Designing a minibinder against TsaE

The target is the tRNA threonylcarbamoyladenosine biosynthesis protein TsaE from Caulobacterales.

Target sequence: MRPPVSNPERPFRTLNSAEAMAALGASIAQGLRRGEAVCLWGPLGAGKSTLARGLVRALTTQGEEVPSTTFTLVQHYEGRIAVAHFDLYRLKRPEEAYELGLDEALDAGAAVIEWPERLEGALPADRLDVEIAIPDDGEGRLVRLTGHGGWVGRGL

Starting binder sequence: MLSYIERARALRSAFKRGALSPEEYAALIDELSRQADAEFMAADDPEMERLVDEMYEEAERLYRARQ

Predicted starting complex, target first:
């Protein structure tokens, strides 16, 4: 599922590599503030996790290994601001996001959220939507950023 | 070079042969997703999404059965 309504006046950018995707994540991290979410939309293999890792690495000052996922859906990192990385692919009900501590994460810092469509009506109002599409020829990725709440007007 | 779906099928086969714990299986499914992201492998395919869903359900079921 894709985020609600894209404005035809907001063009997609083309990113041609995983390194460019990670760099976009790092760029987003520079403006990230406490209470804000970054929601990553797109199919399997689109580059969402690569972007999320770039974002997290840009916020942390330690080279800590990201642990392998098990049956948990959230990982927490310390840095310039606290950031929680949610991968909601396996979320069963939207209310489970609150059981995972989404509200607490946004009170304490920021969140990067993969598969935000699993939240349904629980999407954070103060969020940046990053829509990643695979072009018809499969070459590179098309990315569009849409800000909501405090993200509006930030020039990303 | 194997595609994302071919790698997923190979991983599932190893799990069904009993070569992997449910924790190992889930971790390798996650790692495969990261590899697909890093290699820009296309996965906009309902068959791939269904396969990955089934694999996670298999891991979760066995994990819960051992608790």
């Amino acid at each position: 599922m894709r985020p609600p309504v894209s404005n035809p006046e907001r063009p997609f950018r083309t990113l041609n590599s995983a390194e460019a995707m990670a760099a976009l994540g790092a760029s987003i991290a520079q403006g990230l503030r406490r209470g804000e979410a970054v929601c990553l939309w797109g199919p399997l293999g689109a580059g969402k996790s690569t972007l999320a890792r770039g974002l997290v690495r840009a916020l942390t000052t330690q080279g800590e290994e990201v642990p392998s996922t098990t049956f948990t859906l959230v990982q927490h990192y310390e840095g310039r601001i606290a950031v929680a990385h949610f991968d909601l692919y396996r979320l069963k009900r939207p209310e489970e996001a609150y059981e995972l501590g989404l509200d607490e994460a946004l009170d304490a810092g920021a969140a990067v959220i993969e598969w935000p469509e699993r939240l349904e009506g629980a999407l954070p109002a103060d969020r940046l939507d990053v829509e990643i599409a695979i072009p018809d020829d499969g070459e590179g990725r098309l990315v569009r950023l849409t800000g909501h709440g405090g993200w509006v007007g930030r020039g990303l | 070079m194997l595609s994302y779906i071919e790698r997923a099928r190979a991983l599932r086969s190893a799990f069904k042969r009993g070569a992997l714990s449910p924790e190992e299986y889930a971790a390798l499914i996650d790692e495969l997703s990261r590899q697909a992201d890093a290699e820009f492998m296309a996965a906009d395919d309902p068959e791939m999404e269904r396969l990955v869903d089934e694999m996670y359900e298999e891991a979760e079921r066995l994990y819960r059965a051992r608790q």

Every structure and binding outcome here comes from prediction, and none from measurement.

1. Scoring the binder changes alanine 27 to leucine and aspartate 37 to glycine predicts poorer binding than the starting design. Binder Ala27 only grazes target Ser68, but Asp37 hydrogen-bonds to the backbone of target Ala46, Gly47 and Ser49. Glycine has no side chain to do this, a plausible reason why the model cannot place the variant reliably, though leucine may contribute. The start remains the working design.

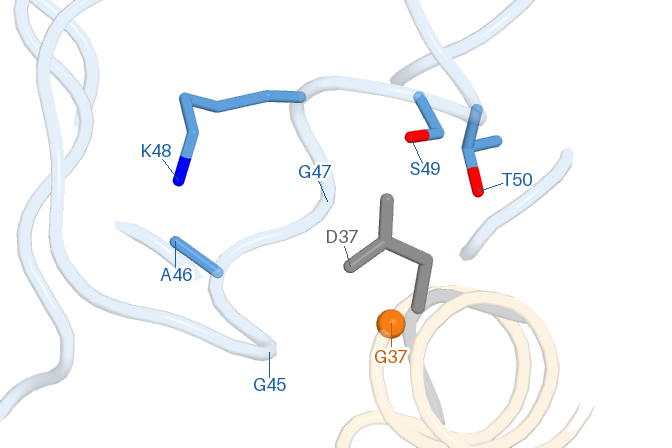
Aspartate 37 to glycine beside target residues Gly45 to Thr50, with the old side chain gray, the new orange and the target blue. In every panel, a dashed line is a polar contact in that particular model; only those that persist from model to model count as bonds in the text.

2. Applied to this binder, aspartate 30 to leucine with aspartate 44 to tyrosine is predicted to be detrimental to binding. Binder Asp30 hydrogen-bonds to target Thr69, which a leucine side chain cannot do, and binder Asp44 rests against target Pro43, where tyrosine adds bulk. No dependable complex emerges, and both changes are dropped.

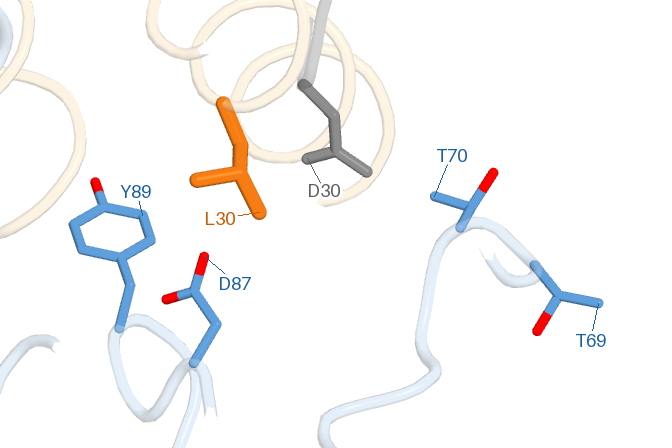
Aspartate 30 to leucine, with target Thr69, Thr70, Asp87 and Tyr89.

3. For phenylalanine 40 to tyrosine with methionine 41 to tyrosine, the computed binding verdict is unfavorable. Binder Phe40, in a loop, nestles among target Ser17, Ala18, Met21, Gly140 and Arg141, while Met41 skims target Gly45 and Arg141. An added hydroxyl at 40 or a rigid ring at 41 may fit badly, but the placement is too uncertain to tell. Neither is kept.

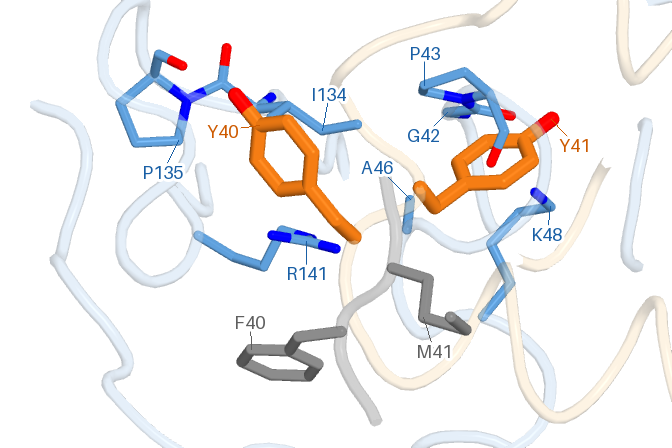
Phenylalanine 40 and methionine 41 to tyrosine, overlaid on the earlier pose near target Pro43, Ala46, Ile134 and Arg141.

4. Against the target, the form with alanine 36 to threonine and aspartate 53 to phenylalanine is predicted to perform worse than the working design. Binder Ala36 lies at the edge of target Gly45, and Asp53 both touches and hydrogen-bonds to target Tyr89. Phenylalanine gives up that bond, and branched threonine suits a helix less well than alanine. Either could explain the unresolved binding mode, and the pair is discarded.

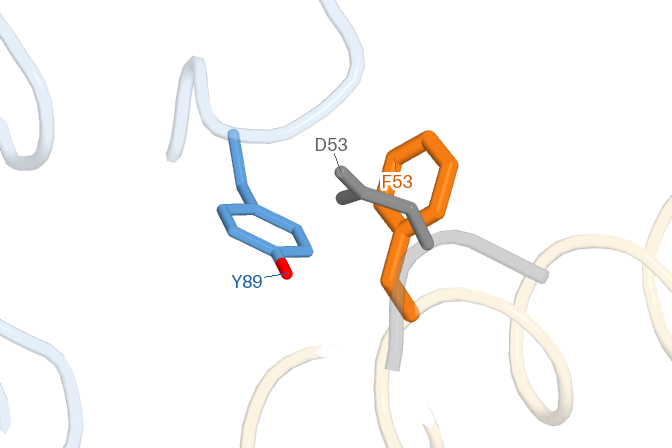
Aspartate 53 to phenylalanine, with target Tyr89.

5. Modelling aspartate 30 to alanine with tyrosine 56 to tryptophan suggests poorer binding. The binder again gives up its side-chain hydrogen bond to target Thr69, and a larger ring replaces Tyr56 where it lies against target Tyr89 and Arg90. The variant finds no convincing position and is set aside. Both replacements of Asp30 come with a second change, so its importance remains an inference.

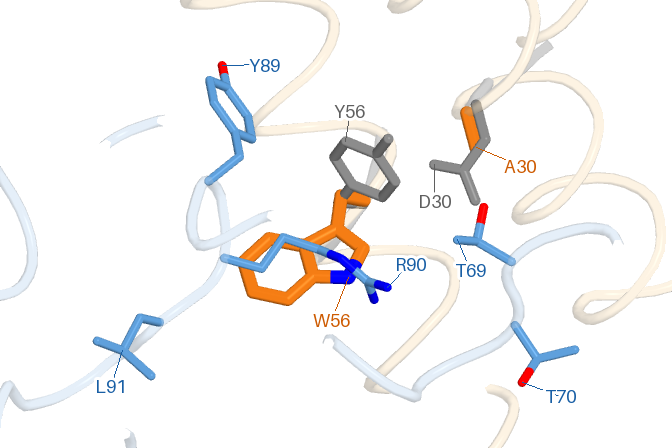
Tyrosine 56 to tryptophan and aspartate 30 to alanine, overlaid on the earlier pose near target Thr69, Tyr89 and Arg90.

6. On its own, alanine 38 to proline is predicted to be detrimental to binding. Binder Ala38, in the second helix, makes only glancing contact with target Ala18 and Thr50. Proline lacks a backbone NH and may distort the helix right beside Asp37. The modelled complex becomes unreliable, so the working design stands.

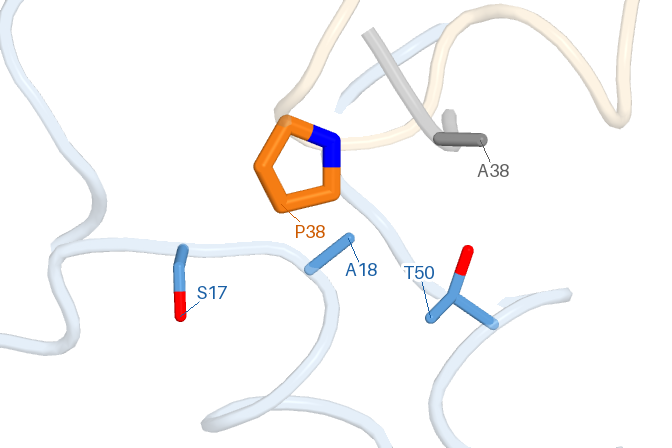
Alanine 38 to proline, overlaid on the earlier pose near target Ser17, Ala18 and Thr50.

7. Looking at methionine 41 to tyrosine with aspartate 53 to leucine, the predicted binding verdict is unfavorable. Leucine, like phenylalanine, cannot keep binder Asp53's hydrogen bond to target Tyr89, and tyrosine again puts a ring near target Gly45 and Arg141. With no trustworthy structure, the two effects cannot be separated, and neither change stays.

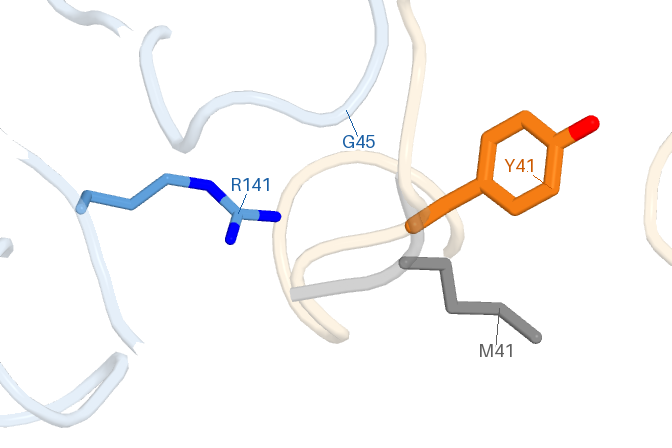
Methionine 41 to tyrosine, with target Gly45 and Arg141.

8. The aspartate form of position 38, alanine 38 to aspartate, is predicted to bind far better than the working design. Where alanine hardly reaches the target, binder Asp38 hydrogen-bonds to target Thr50 through both side chain and backbone and forms a salt bridge with target Arg53. A short acid appears to suit these two polar partners, even though binder Asp37 now sits near the like charge of target Glu114. This becomes the working design.

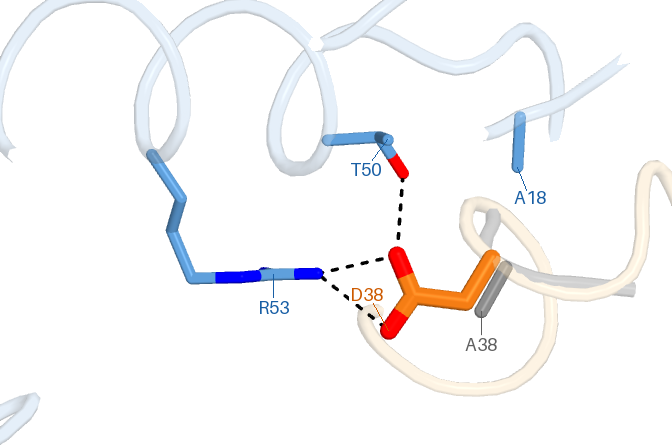
Alanine 38 to aspartate, with target Ala18, Thr50 and Arg53.

9. Scoring serine 33 to lysine with alanine 42 to proline predicts better binding. Binder Ser33 has no lasting target contact, whereas Lys33 lays its long chain against target Leu44 and Tyr89 and pairs its charge with target Asp87. Binder Pro42 only brushes target Ile134 and Gly138, much as alanine brushed Arg141, but may stiffen its loop.
Elsewhere, binder Asp37 gains a bond to the target Lys48 backbone, Glu23 meets target Thr70, and Met41 replaces Tyr4 and Val52 against target Leu44, while Phe40 loses a backbone bond to target Arg141. Lysine offers the clearer explanation, but the changes are tested only together, and both are carried forward.

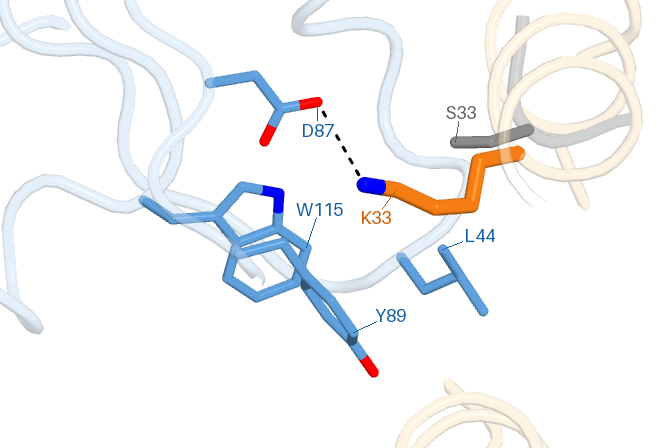
Serine 33 to lysine, with target Leu44, Asp87, Tyr89 and Trp115.

10. Applied to the working design, aspartate 37 to glutamate with valine 52 to alanine is predicted to be highly detrimental to binding. Binder Asp37 now hydrogen-bonds to the target backbone all along Gly45 to Ser49, a glycine-rich stretch that cradles its carboxylate. Glutamate keeps the charge but may be one carbon too long, while alanine trims the side chain that rests on target Tyr89. The model settles on no clear arrangement, and both are rejected.

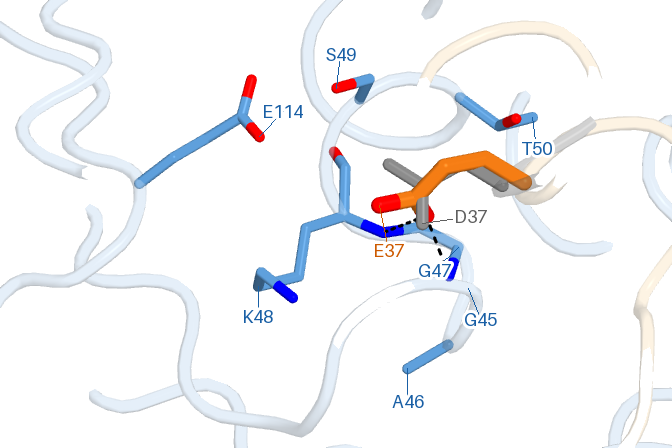
Aspartate 37 to glutamate, with target Gly45 to Thr50 and Glu114.

11. For valine 52 to phenylalanine, the computed binding verdict is strongly unfavorable. Binder Val52, in the third helix, touches target Tyr89. Phenylalanine keeps that contact and also reaches target Leu44, while binder Glu23 leaves target Thr70. These contacts do not explain so large a drop, though the ring may crowd the interface. Valine stays.

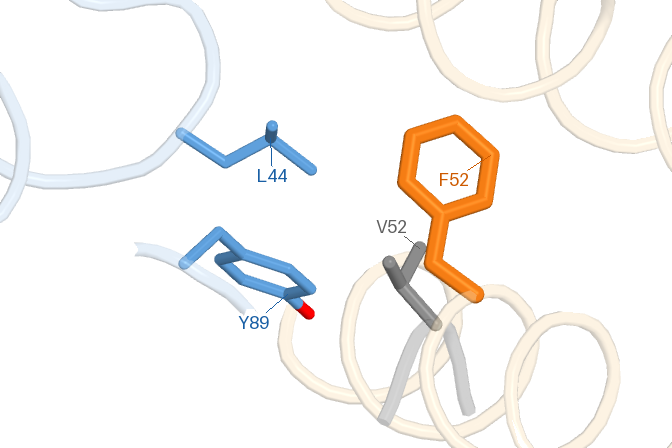
Valine 52 to phenylalanine, with target Leu44 and Tyr89.

12. Against the target, the arginine 34 to glutamate form is predicted to perform worse than the working design. Binder Arg34 lies against target Arg53 despite their like charges, and glutamate turns this into a salt bridge. However, binder Asp37 loses its bond to the target Lys48 backbone, and Glu23 loses target Thr70. The new pairing may shift the helix at a cost to other contacts, and arginine is retained.

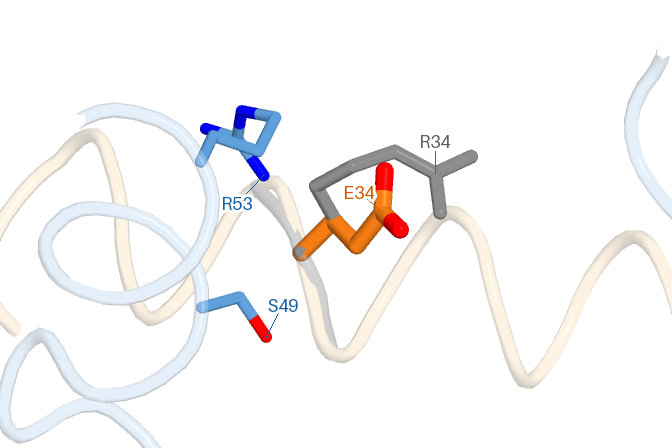
Arginine 34 to glutamate, with target Ser49 and Arg53.

13. Modelling arginine 34 to glutamine with glutamate 57 to tyrosine suggests much poorer binding. Binder Gln34 removes the like-charge pairing but scarcely reaches target Ser49 and Arg53. Position 57 makes no consistent target contact before or after. Arginine's packing may be worth more than its repulsion costs, but the contacts leave the size of the loss unexplained. Both changes are dropped.

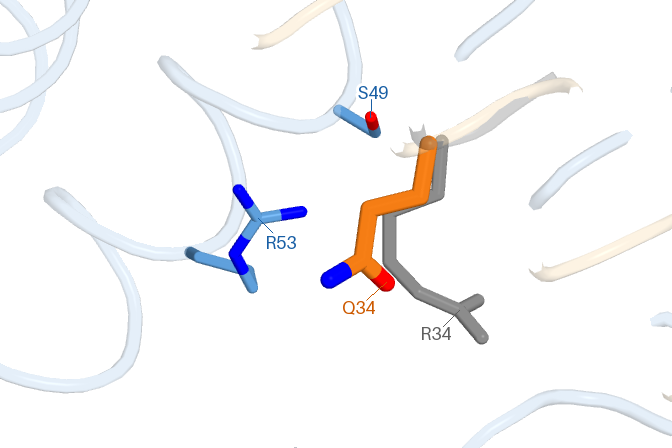
Arginine 34 to glutamine, with target Ser49 and Arg53.

14. In this binder, glutamate 23 to methionine with alanine 43 to leucine is predicted to be detrimental to binding. Position 23 trades target Thr70 for Phe71, and binder Leu43 gains packing and a backbone hydrogen bond with target Leu44. Binder Phe40 regains its bond to target Arg141, and Pro42 settles against target Ile134. Yet binder Met41 loses target Leu44 and Gly45, including a backbone bond to the latter. The loop seems to rearrange for no net benefit, and the pair is not kept.

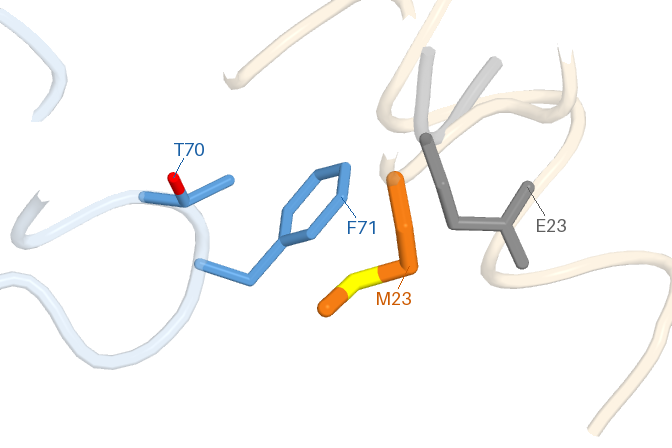
Glutamate 23 to methionine, with target Thr70 and Phe71.

15. Looking at tyrosine 56 to proline, the predicted binding verdict is strongly unfavorable. The change removes the binder ring that covers target Tyr89 and Arg90 and puts a helix breaker within the third helix. Lost packing and a disturbed helix could both explain why no credible complex forms. Tyrosine stays.

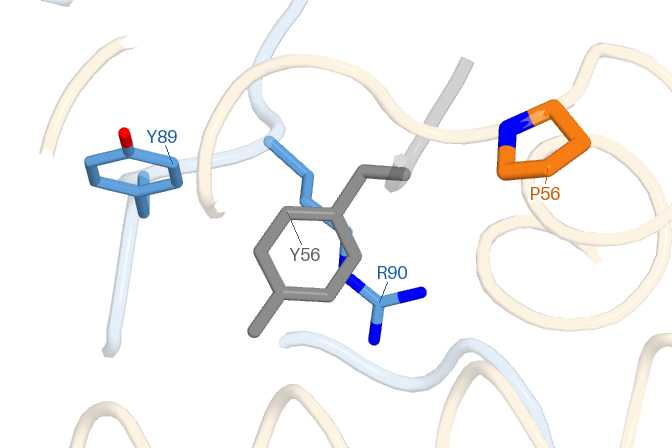
Tyrosine 56 to proline, overlaid on the earlier pose near target Tyr89 and Arg90.

16. The form with phenylalanine 40 to alanine and aspartate 44 to asparagine is predicted to bind far worse than the working design. Alanine cannot fill the space binder Phe40 occupies between target Ala18, Met21 and Arg141, while asparagine keeps roughly the shape of Asp44 beside target Pro43. The missing ring is the likelier cause, although it is not tested alone. The binder's position becomes uncertain, and both changes are discarded.

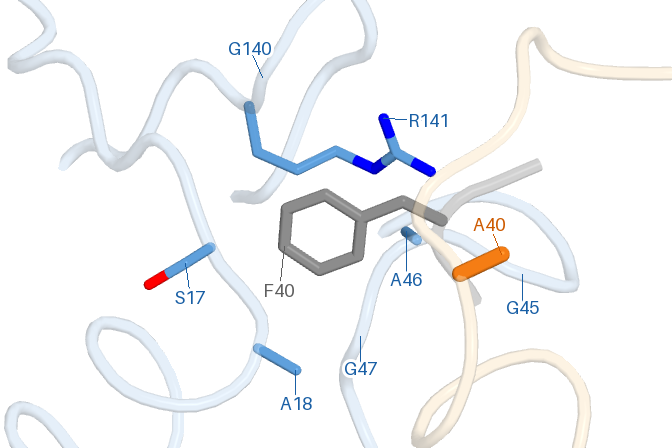
Phenylalanine 40 to alanine, with target Ser17, Ala18, Gly140 and Arg141.

17. Scoring alanine 10 to leucine with glutamate 49 to arginine predicts better binding. Position 10, in the binder's first helix, has no regular target contact in either form. Binder Arg49 keeps the backbone hydrogen bond to target Tyr89 but gives up Glu49's packing and hydrogen bond with target Leu44. The contacts do not account for the gain, which might reflect the binder's own packing or overall charge. Both changes join the working design.

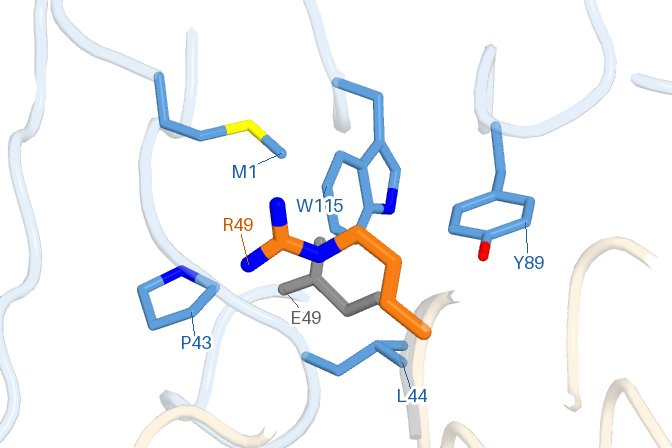
Glutamate 49 to arginine, with target Pro43, Leu44, Tyr89 and Trp115.

18. Applied to this binder, aspartate 44 to leucine is predicted to be detrimental to binding. Binder Asp44 touches target Pro43, whereas leucine finds no steady partner. Binder Asp37 also loses its bond to the target Lys48 backbone and its packing on Ser49, and Asp38 loses its backbone bond to target Thr50. Asp44 may help hold the loop in a shape that seats these two acids, and it is retained.

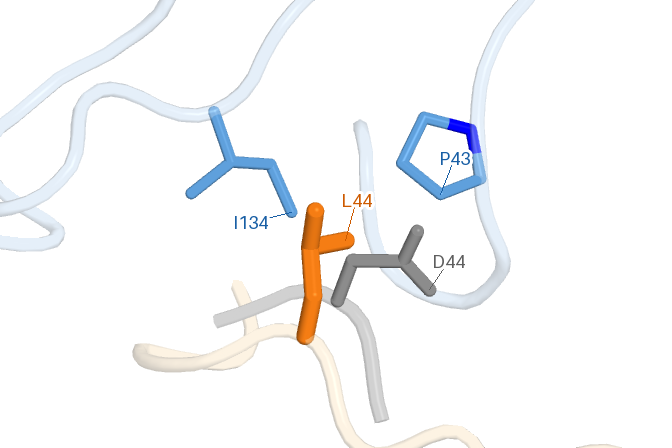
Aspartate 44 to leucine, with target Pro43 and Ile134.

The best design overall is design 17, which has a confidently modelled interface and is predicted to bind far better than the start. It carries alanine 10 to leucine, serine 33 to lysine, alanine 38 to aspartate, alanine 42 to proline and glutamate 49 to arginine.

Final binder sequence: MLSYIERARLLRSAFKRGALSPEEYAALIDELKRQADDEFMPADDPEMRRLVDEMYEEAERLYRARQ

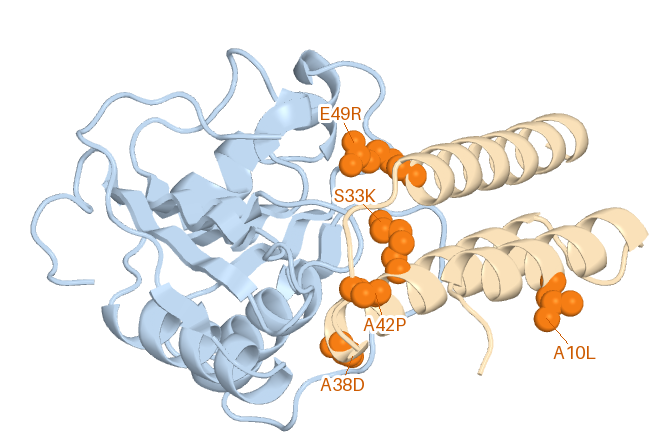
The whole final complex, with the target pale blue, the binder pale orange and the side chains that differ from the start as orange spheres.

For this target, the predictions favor two neighboring short acids on the binder: Asp37 in the backbone cradle of target Gly45 to Ser49, and Asp38 against target Thr50 and Arg53. Asp38 is the only gain traced to a single change. Around them, the models favor a long, positive side chain at 33 to reach target Asp87, a phenylalanine at 40 beside target Met21 and Arg141, flexible Met41 on target Leu44 and Gly45, and Asp44 by target Pro43. Target Tyr89 is best met by compact Val52, hydrogen-bonding Asp53 and aromatic Tyr56. Several of these preferences rest on paired changes and are correspondingly less certain.

The predictions disfavor proline at helical positions 38 and 56, a bulky ring at 52, leucine at 44, and designs that shorten or lengthen Asp37 or strip Phe40 of its ring. They also favor leaving Arg34 beside target Arg53, since a new salt bridge or hydrophobic contact can accompany poorer predicted binding when the surrounding contacts slip.